# A nanobody against a bacterial thiamine-binding protein domain

The starting design is a 121-residue nanobody that sits against helices and neighbouring loops of its target, a bacterial thiamine-binding protein domain-containing protein.

Target sequence: MLFSLAMFPVGGGDSLVEPVSEVIDEIDRSGLPYEVTGMDTVIEGEWDEVMPVIKRAEERLRQKHDRVYMLLAVDDHKGATNRLNQAVRDVEKRLGKPVSR

Starting nanobody: DVQLQESGGGSVQAGGSLTLSCTASGLDVSKNRHGWYRQAPGKERELIATIRRDKYTAYKDSVQGRFIITRDNTGDNTKSTVTLQMNRLKPEDTAVYYCNTFNYASGDETWGQGTRVTVSS

A model of the two together, with the target as the first chain:
């Protein structure tokens, strides 16, 4: 499964770097494959692996902030694995050249 | 409580092989990710290999194709042996190697005491 996550506090201050870094730290500690983009963090794993990590990340932010906003999209594709790199590979096949990562 | 014990460290010449073992007890093997970390002198500890659900393995690029992580579970899923086969060792692989577990449900991490690997040129 792929999980697209954007999570941050609302009204918590001027910078989001520290809160976003704390969310990414929870994901990194899990050892699940993940990729940080400019808009979200994409995580690959099973439901019972990823959802507890996301829950802890939210709880960690709520300990320091009164309000947390989260967008979560889930793509559950039967039998698919190693999907974090598949979209880039599919574009490379269509273009016939490597793309930047 | 989760207990981890590493073994198999030592000295080897460049190009040689070593096998590290980590015995784990007091855990639900189905809910824990096992990992090997290493810390070279003056550097931060880095994750180099993981195994989860006995089929999902991942490796840092610097060890891909040279290191193999495996897990053998015993009995009632409360014990496991995690092995790191290290081949074609380089002086840059010299570090203290740590076994680690992560529980997805609780977020708990457990670390072993570390085993030293020295690779001489």
């Amino acid at each position: 499964m792929l999980f697209s996550l954007a999570m941050f506090p609302v009204g918590g201050g001027d910078s989001l770097v520290e809160p976003v870094s704390e969310v990414i730290d929870e994901i990194d500690r899990s050892g699940l494959p993940y990729e940080v983009t400019g808009m979200d963090t994409v995580i690959e794993g099973e439901w019972d692996e990823v959802m507890p990590v996301i829950k802890r990340a939210e709880e960690r932010l709520r300990q320091k902030h009164d309000r947390v906003y989260m967008l979560l999209a889930v793509d559950d594709h039967k039998g698919a694995t190693n999907r974090l790199n598949q979209a880039v590979r599919d574009v490379e096949k269509r273009l016939g050249k490597p793309v930047s990562r | 409580d989760v207990q981890l014990q590493e073994s198999g460290g030592g000295s080897v010449q460049a190009g040689g092989s070593l096998t590290l073992s980590c015995t784990a007890s007091g855990l639900d093997v189905s809910k824990n990710r096992h990992g090997w970390y290493r810390q070279a002198p003056g550097k931060e500890r880095e994750l180099i290999a993981t195994i989860r659900r006995d089929k999902y393995t991942a490796y840092k690029d610097s060890v891909q194709g040279r290191f193999i992580i495996t897990r053998d579970n015993t009995g009632d899923n409360t014990k496991s042996t995690v092995t790191l086969q290290m081949n074609r060792l380089k002086p840059e692989d010299t570090a203290v190697y740590y076994c680690n577990t992560f529980n997805y449900a609780s977020g708990d991490e457990t670390w072993g005491q570390g085993t030293r690997v020295t690779v001489s040129s």

Numbering is sequential along each chain and follows no antibody scheme. In the binder's CDR1 loop, R33 hydrogen-bonds to the target backbone. In CDR2, R52 and R53 face an acidic patch formed by target E46, D48 and E49. CDR3 rests F102 and Y104 near target S30 and makes polar contacts with target R29 and R56.

Every structure and binding outcome here comes from computation, with nothing measured. Each variant is compared with the parent sequence, the best design so far.

## CDR1 and the middle of CDR3

Is it true that the R33Q variant and its parent bind about equally? No, the variant is predicted to bind far worse. Binder R33 hydrogen-bonds to the backbone of target R29 and S30, and with glutamine no reliable pose emerges. Glutamine can donate hydrogen bonds too, so arginine's reach or charge probably matters.

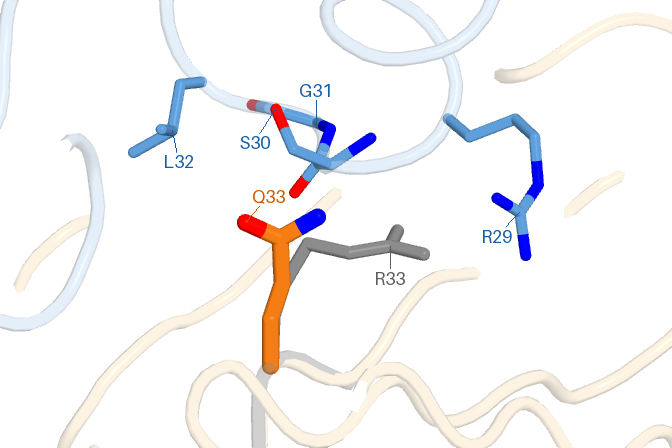
R33Q is overlaid on the parent's pose, with the old side chain gray, the new one orange, and target R29, S30, G31 and L32 blue. These views use one predicted model apiece and draw its polar contacts as dashes; the text goes by what most predictions agree on, which may be fewer bonds.

Does Y104Q yield a better or a worse binder? A worse one, by prediction. Binder Y104 lies against target S30, L32 and E49 while its backbone hydrogen-bonds to target R56. The variant cannot be placed with confidence, suggesting that a flexible amide replaces the ring's packing poorly.

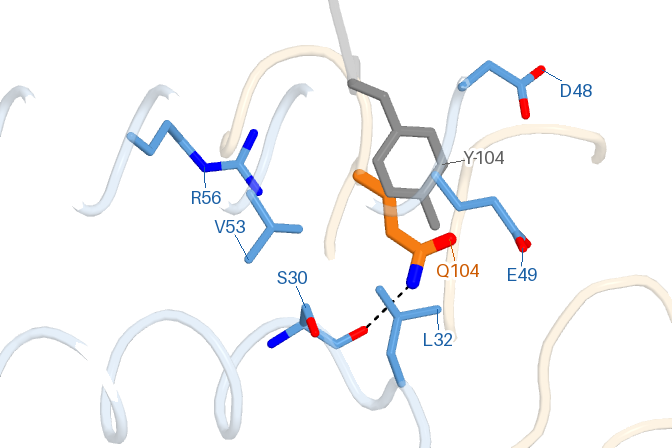
Y104Q is shown beside target S30, L32, E49 and R56.

Is R33E an upgrade over the parent sequence? No, it is a large predicted downgrade, with no dependable pose. Glutamate cannot donate the hydrogen bonds that arginine offers the backbone of target R29 and S30, and its charge probably suits carbonyl oxygens badly.

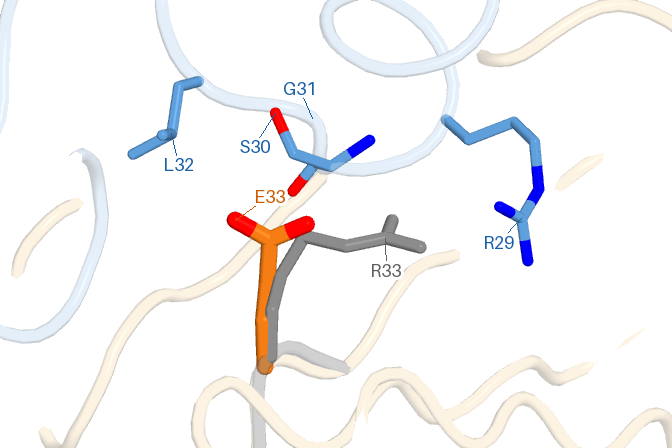
R33E is overlaid on the parent's pose near target R29 and S30.

Is Y104F a help, a hindrance or neither? A predicted help, and it joins the parent sequence. Phenylalanine keeps the packing against target S30, L32 and E49 and the backbone bond to target R56. These unchanged contacts do not explain the gain, though tyrosine's hydroxyl may be costly to bury.

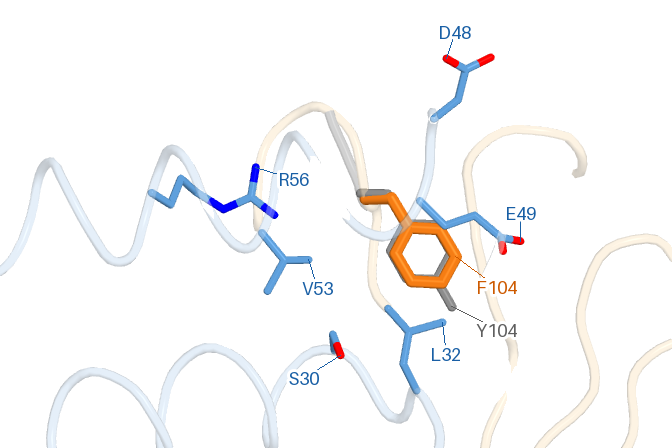
Y104F is shown beside target S30, L32, E49 and R56.

## CDR2 and the flanks of CDR3

Is the R53S variant a poorer binder than its parent? Yes, it is predicted to be far poorer. Binder R53 leans on target E46 and E49 and forms a salt bridge with the latter. Short, neutral serine yields no convincing pose, plausibly because it can neither reach nor offset this acidic patch.

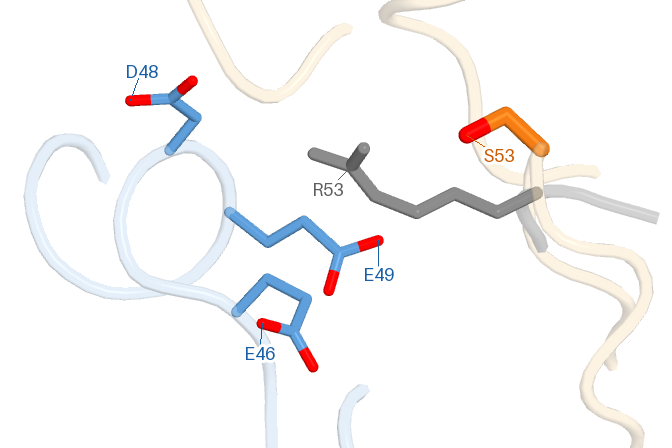
R53S is shown with target E46, D48 and E49.

The A58V+E109P variant binds about as well as its parent: true or false? False, it is modelled to bind worse. Valine turns binder A58's glancing contact with target P33 into packing. However, proline gives up binder E109's salt bridge and only grazes target R29, and binder R53 stops packing against target E46. The lost charge pair may outweigh the added packing, but neither mutation is tested alone.

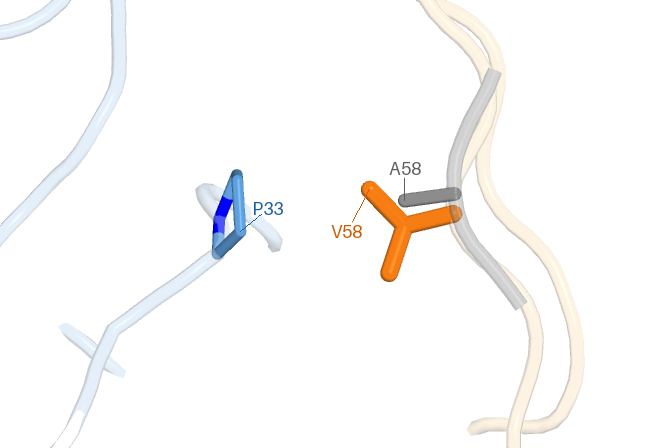
A58V is shown next to target P33.

Would you expect F102Y to turn this nanobody into a better or a worse binder? A better one is predicted, and the mutation is carried forward. The ring still rests on target R29 and S30 and now also hydrogen-bonds to target R56. That bond likely explains the gain, which comes even though binder F104 loses its packing against target S30.

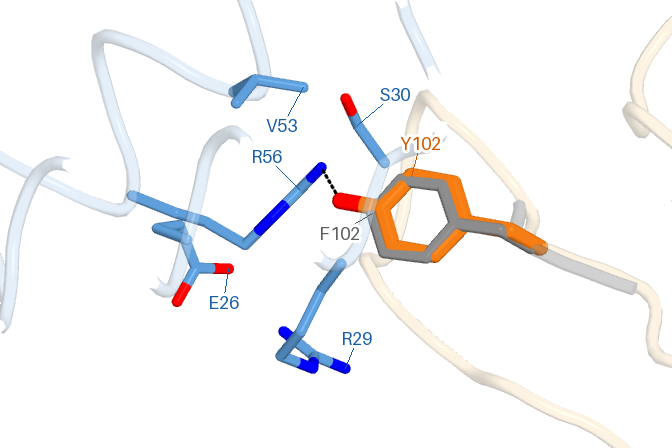
F102Y is shown among target E26, R29, S30 and R56.

Is Y102L+E109F an upgrade? No, it is a steep computed downgrade. Leucine keeps contact with target S30 but loses tyrosine's contacts with target R29 and R56. Phenylalanine at binder 109 replaces the salt bridge to R29 with packing. Binder G107's backbone bond to R29 also goes, as does the contact between framework L47 and target G31. The polar losses probably matter, though the mutations' shares are unknown.

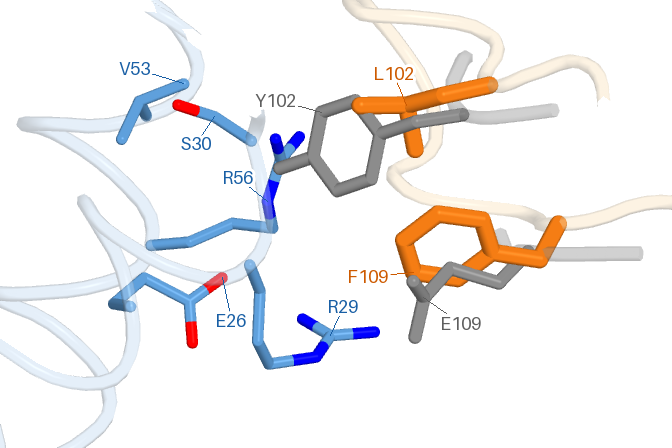
Y102L+E109F is shown with target R29, S30 and R56.

What is your verdict on Y56H+Y102H: help, hindrance or neither? A major hindrance to predicted binding. In the parent, binder Y56 hydrogen-bonds to target E46, while binder Y102 packs against target R29 and S30 and bonds to target R56. The variant has no trustworthy pose. Histidine's shorter reach could be responsible at either site.

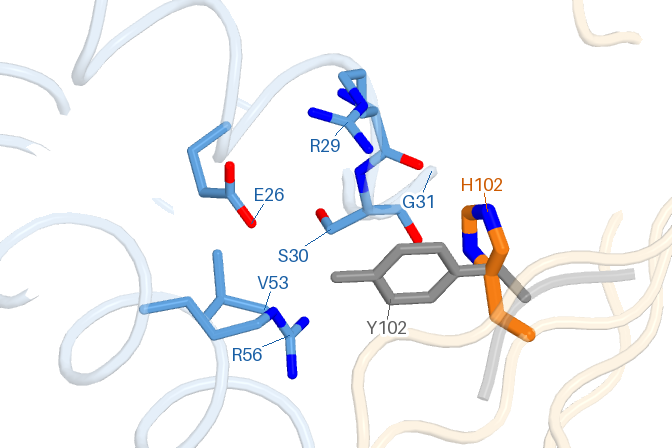
Y102H is shown with target R29, S30 and R56.

## Around the rim of the interface

Is the K31L variant a poorer binder? No, it is predicted to be equivalent, and the parent stays. Neither lysine nor leucine at this CDR1 position touches the target steadily. Binder L47 loses its contact with target G31 at no evident cost.

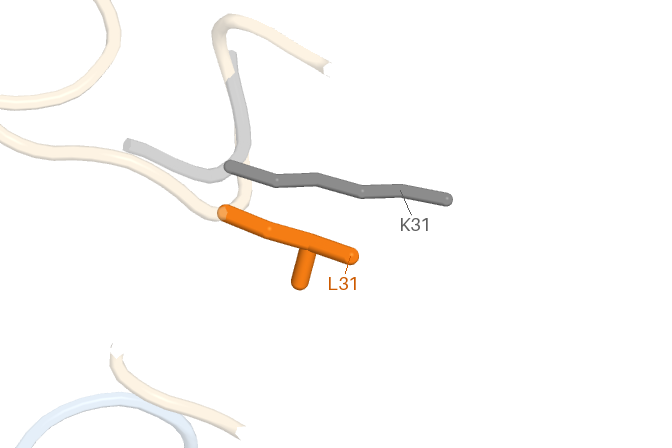
K31L is shown with no target residue near enough to draw.

Is it true that Y56I+A58N leaves binding about the same? No, this variant is predicted to bind better and becomes the parent sequence. Isoleucine gives up binder Y56's hydrogen bond to target E46 and makes no lasting contact. Asparagine packs against target P33, which alanine only brushes. The bond to E46 is thus dispensable in this pairing, but neither mutation can be credited alone.

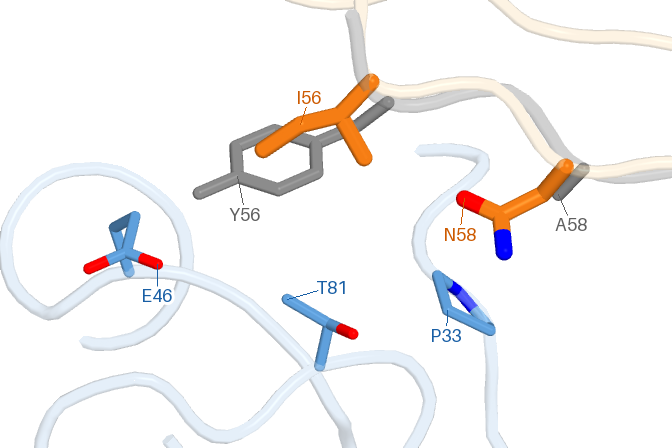
Y56I+A58N is shown with target P33, E46 and T81.

Does E109R give a better or a worse binder? A worse one, as modelled. The new arginine still packs against target R29, but a salt bridge becomes a close meeting of positive charges. This single mutation suggests that the negative charge at binder 109 is useful.

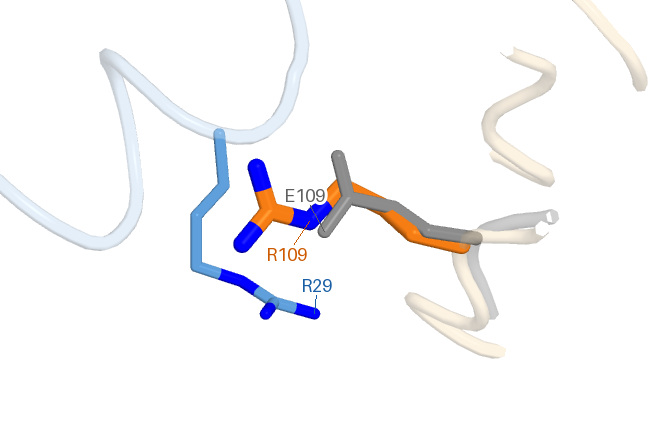
E109R is shown beside target R29.

Is S106T an upgrade on the parent? No, it is a predicted sideways move and is not kept. Serine and threonine at this CDR3 position both just skim target R56, so the extra methyl group seems to have little to do. Binder R53 gains packing against target E46 without clear benefit.

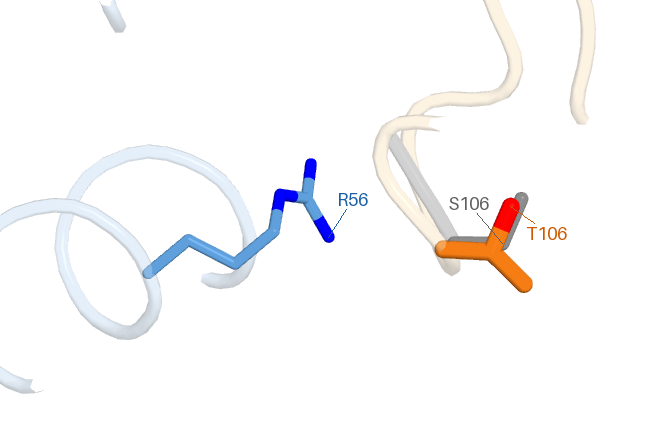
S106T is shown beside target R56.

With I56 and N58 now in the parent, does K31L help, hinder or do neither? Neither, by prediction, so lysine stays. Again, neither side chain holds a contact with the target. Binder R53 picks up packing against target E49, apparently to little effect.

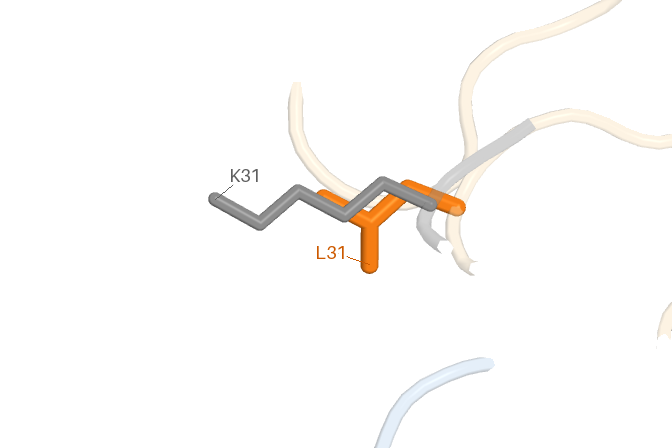
K31L is shown without any target residue in drawing range.

## The CDR3 side chains near target S30

Is the Y102S+F104E variant a poorer binder than its parent? Yes, far poorer in the prediction, and it cannot be positioned reliably. The parent's two rings cover target R29, S30, L32 and E49. Removing both probably strips away much of the packing, and the new glutamate may also repel target E49.

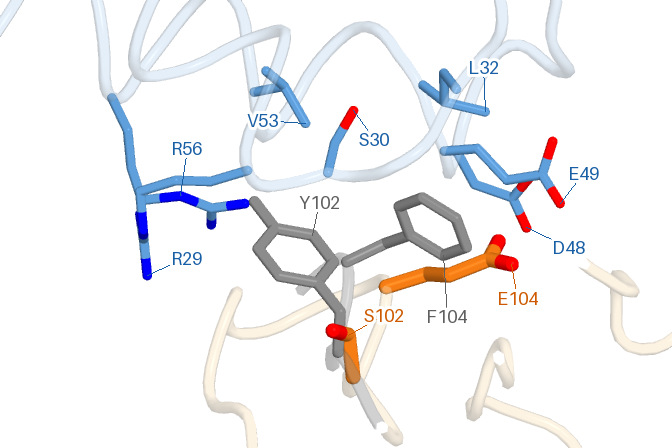
Y102S+F104E is overlaid on the parent's pose near target R29, S30, L32, E49 and R56.

The F104L variant and its parent bind about equally: true or false? False, its computed binding is far worse. Leucine retains the packing against target S30, L32 and E49 and the backbone bond to target R56. Elsewhere, binder R33 gains packing against target G31 and binder Y102 a hydrogen bond to target E26, while binder G107 loses its backbone bond to target R29. These shifts do not readily explain so large a drop, and the ring's flat shape may matter.

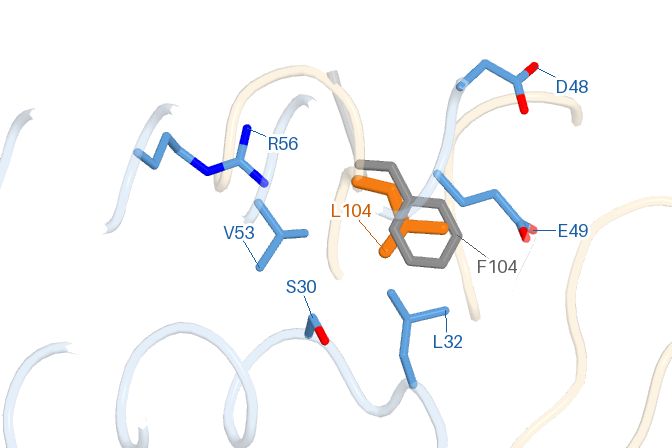
F104L is shown among target S30, L32, E49 and R56.

Would you judge F104K to give a better or a worse binder? A far worse one is predicted, with no credible pose. Lysine could in principle pair with target E49, but its flexible, charged side chain probably cannot reproduce phenylalanine's fit against target S30 and L32.

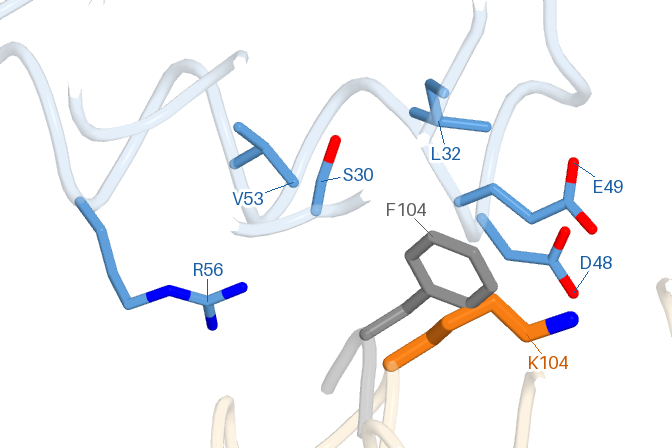
F104K is overlaid on the parent's pose near target S30, L32 and E49.

Is F104G an upgrade? No, it is a severe predicted downgrade, and its placement is uncertain. Glycine leaves no side chain to cover target S30, L32 and E49. It may also loosen the stretch of binder backbone that bonds to target R56.

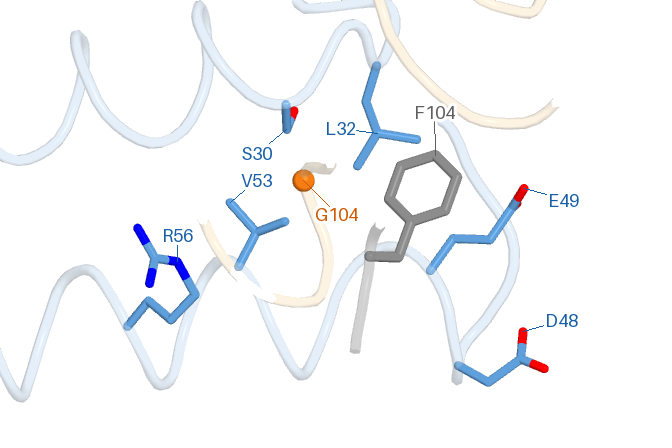
F104G is shown with target S30, L32, E49 and R56.

## The whole interface

The best design overall carries Y56I+A58N+F102Y+Y104F. It is predicted to bind far better than the starting design, and its interface is modelled with confidence.

Final nanobody: DVQLQESGGGSVQAGGSLTLSCTASGLDVSKNRHGWYRQAPGKERELIATIRRDKITNYKDSVQGRFIITRDNTGDNTKSTVTLQMNRLKPEDTAVYYCNTYNFASGDETWGQGTRVTVSS

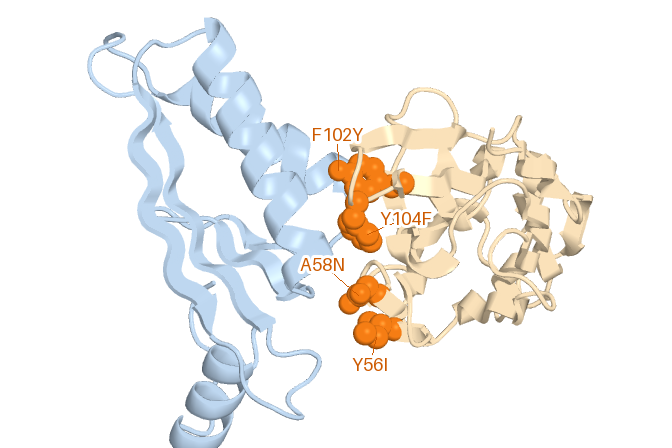
The final complex shows the target in pale blue and the binder in pale orange, with side chains that differ from the start as orange spheres.

The predictions favor two aromatic rings in the binder's CDR3. Position 104 does best with phenylalanine against target S30, L32 and E49. Position 102 does best with tyrosine, which covers target R29 and S30 and hydrogen-bonds to target R56.

Around the rings, they favor binder R33 for the target backbone, binder R53 for the acidic patch and binder E109 for target R29. In the final model, binder R53 pairs with target D48 and the untested binder R52 with target E49, while the CDR3 backbone bonds to target R29 and R56. Binder I56 and N58 are favored as a pair, with N58 against target P33. The mutations tried at binder 31 and 106 make little difference.

To preserve predicted binding, avoid replacing binder R33 or R53 with shorter residues that lack their charge, placing a positive charge opposite target R29, or giving up the ring at binder 104, even for hydrophobic leucine.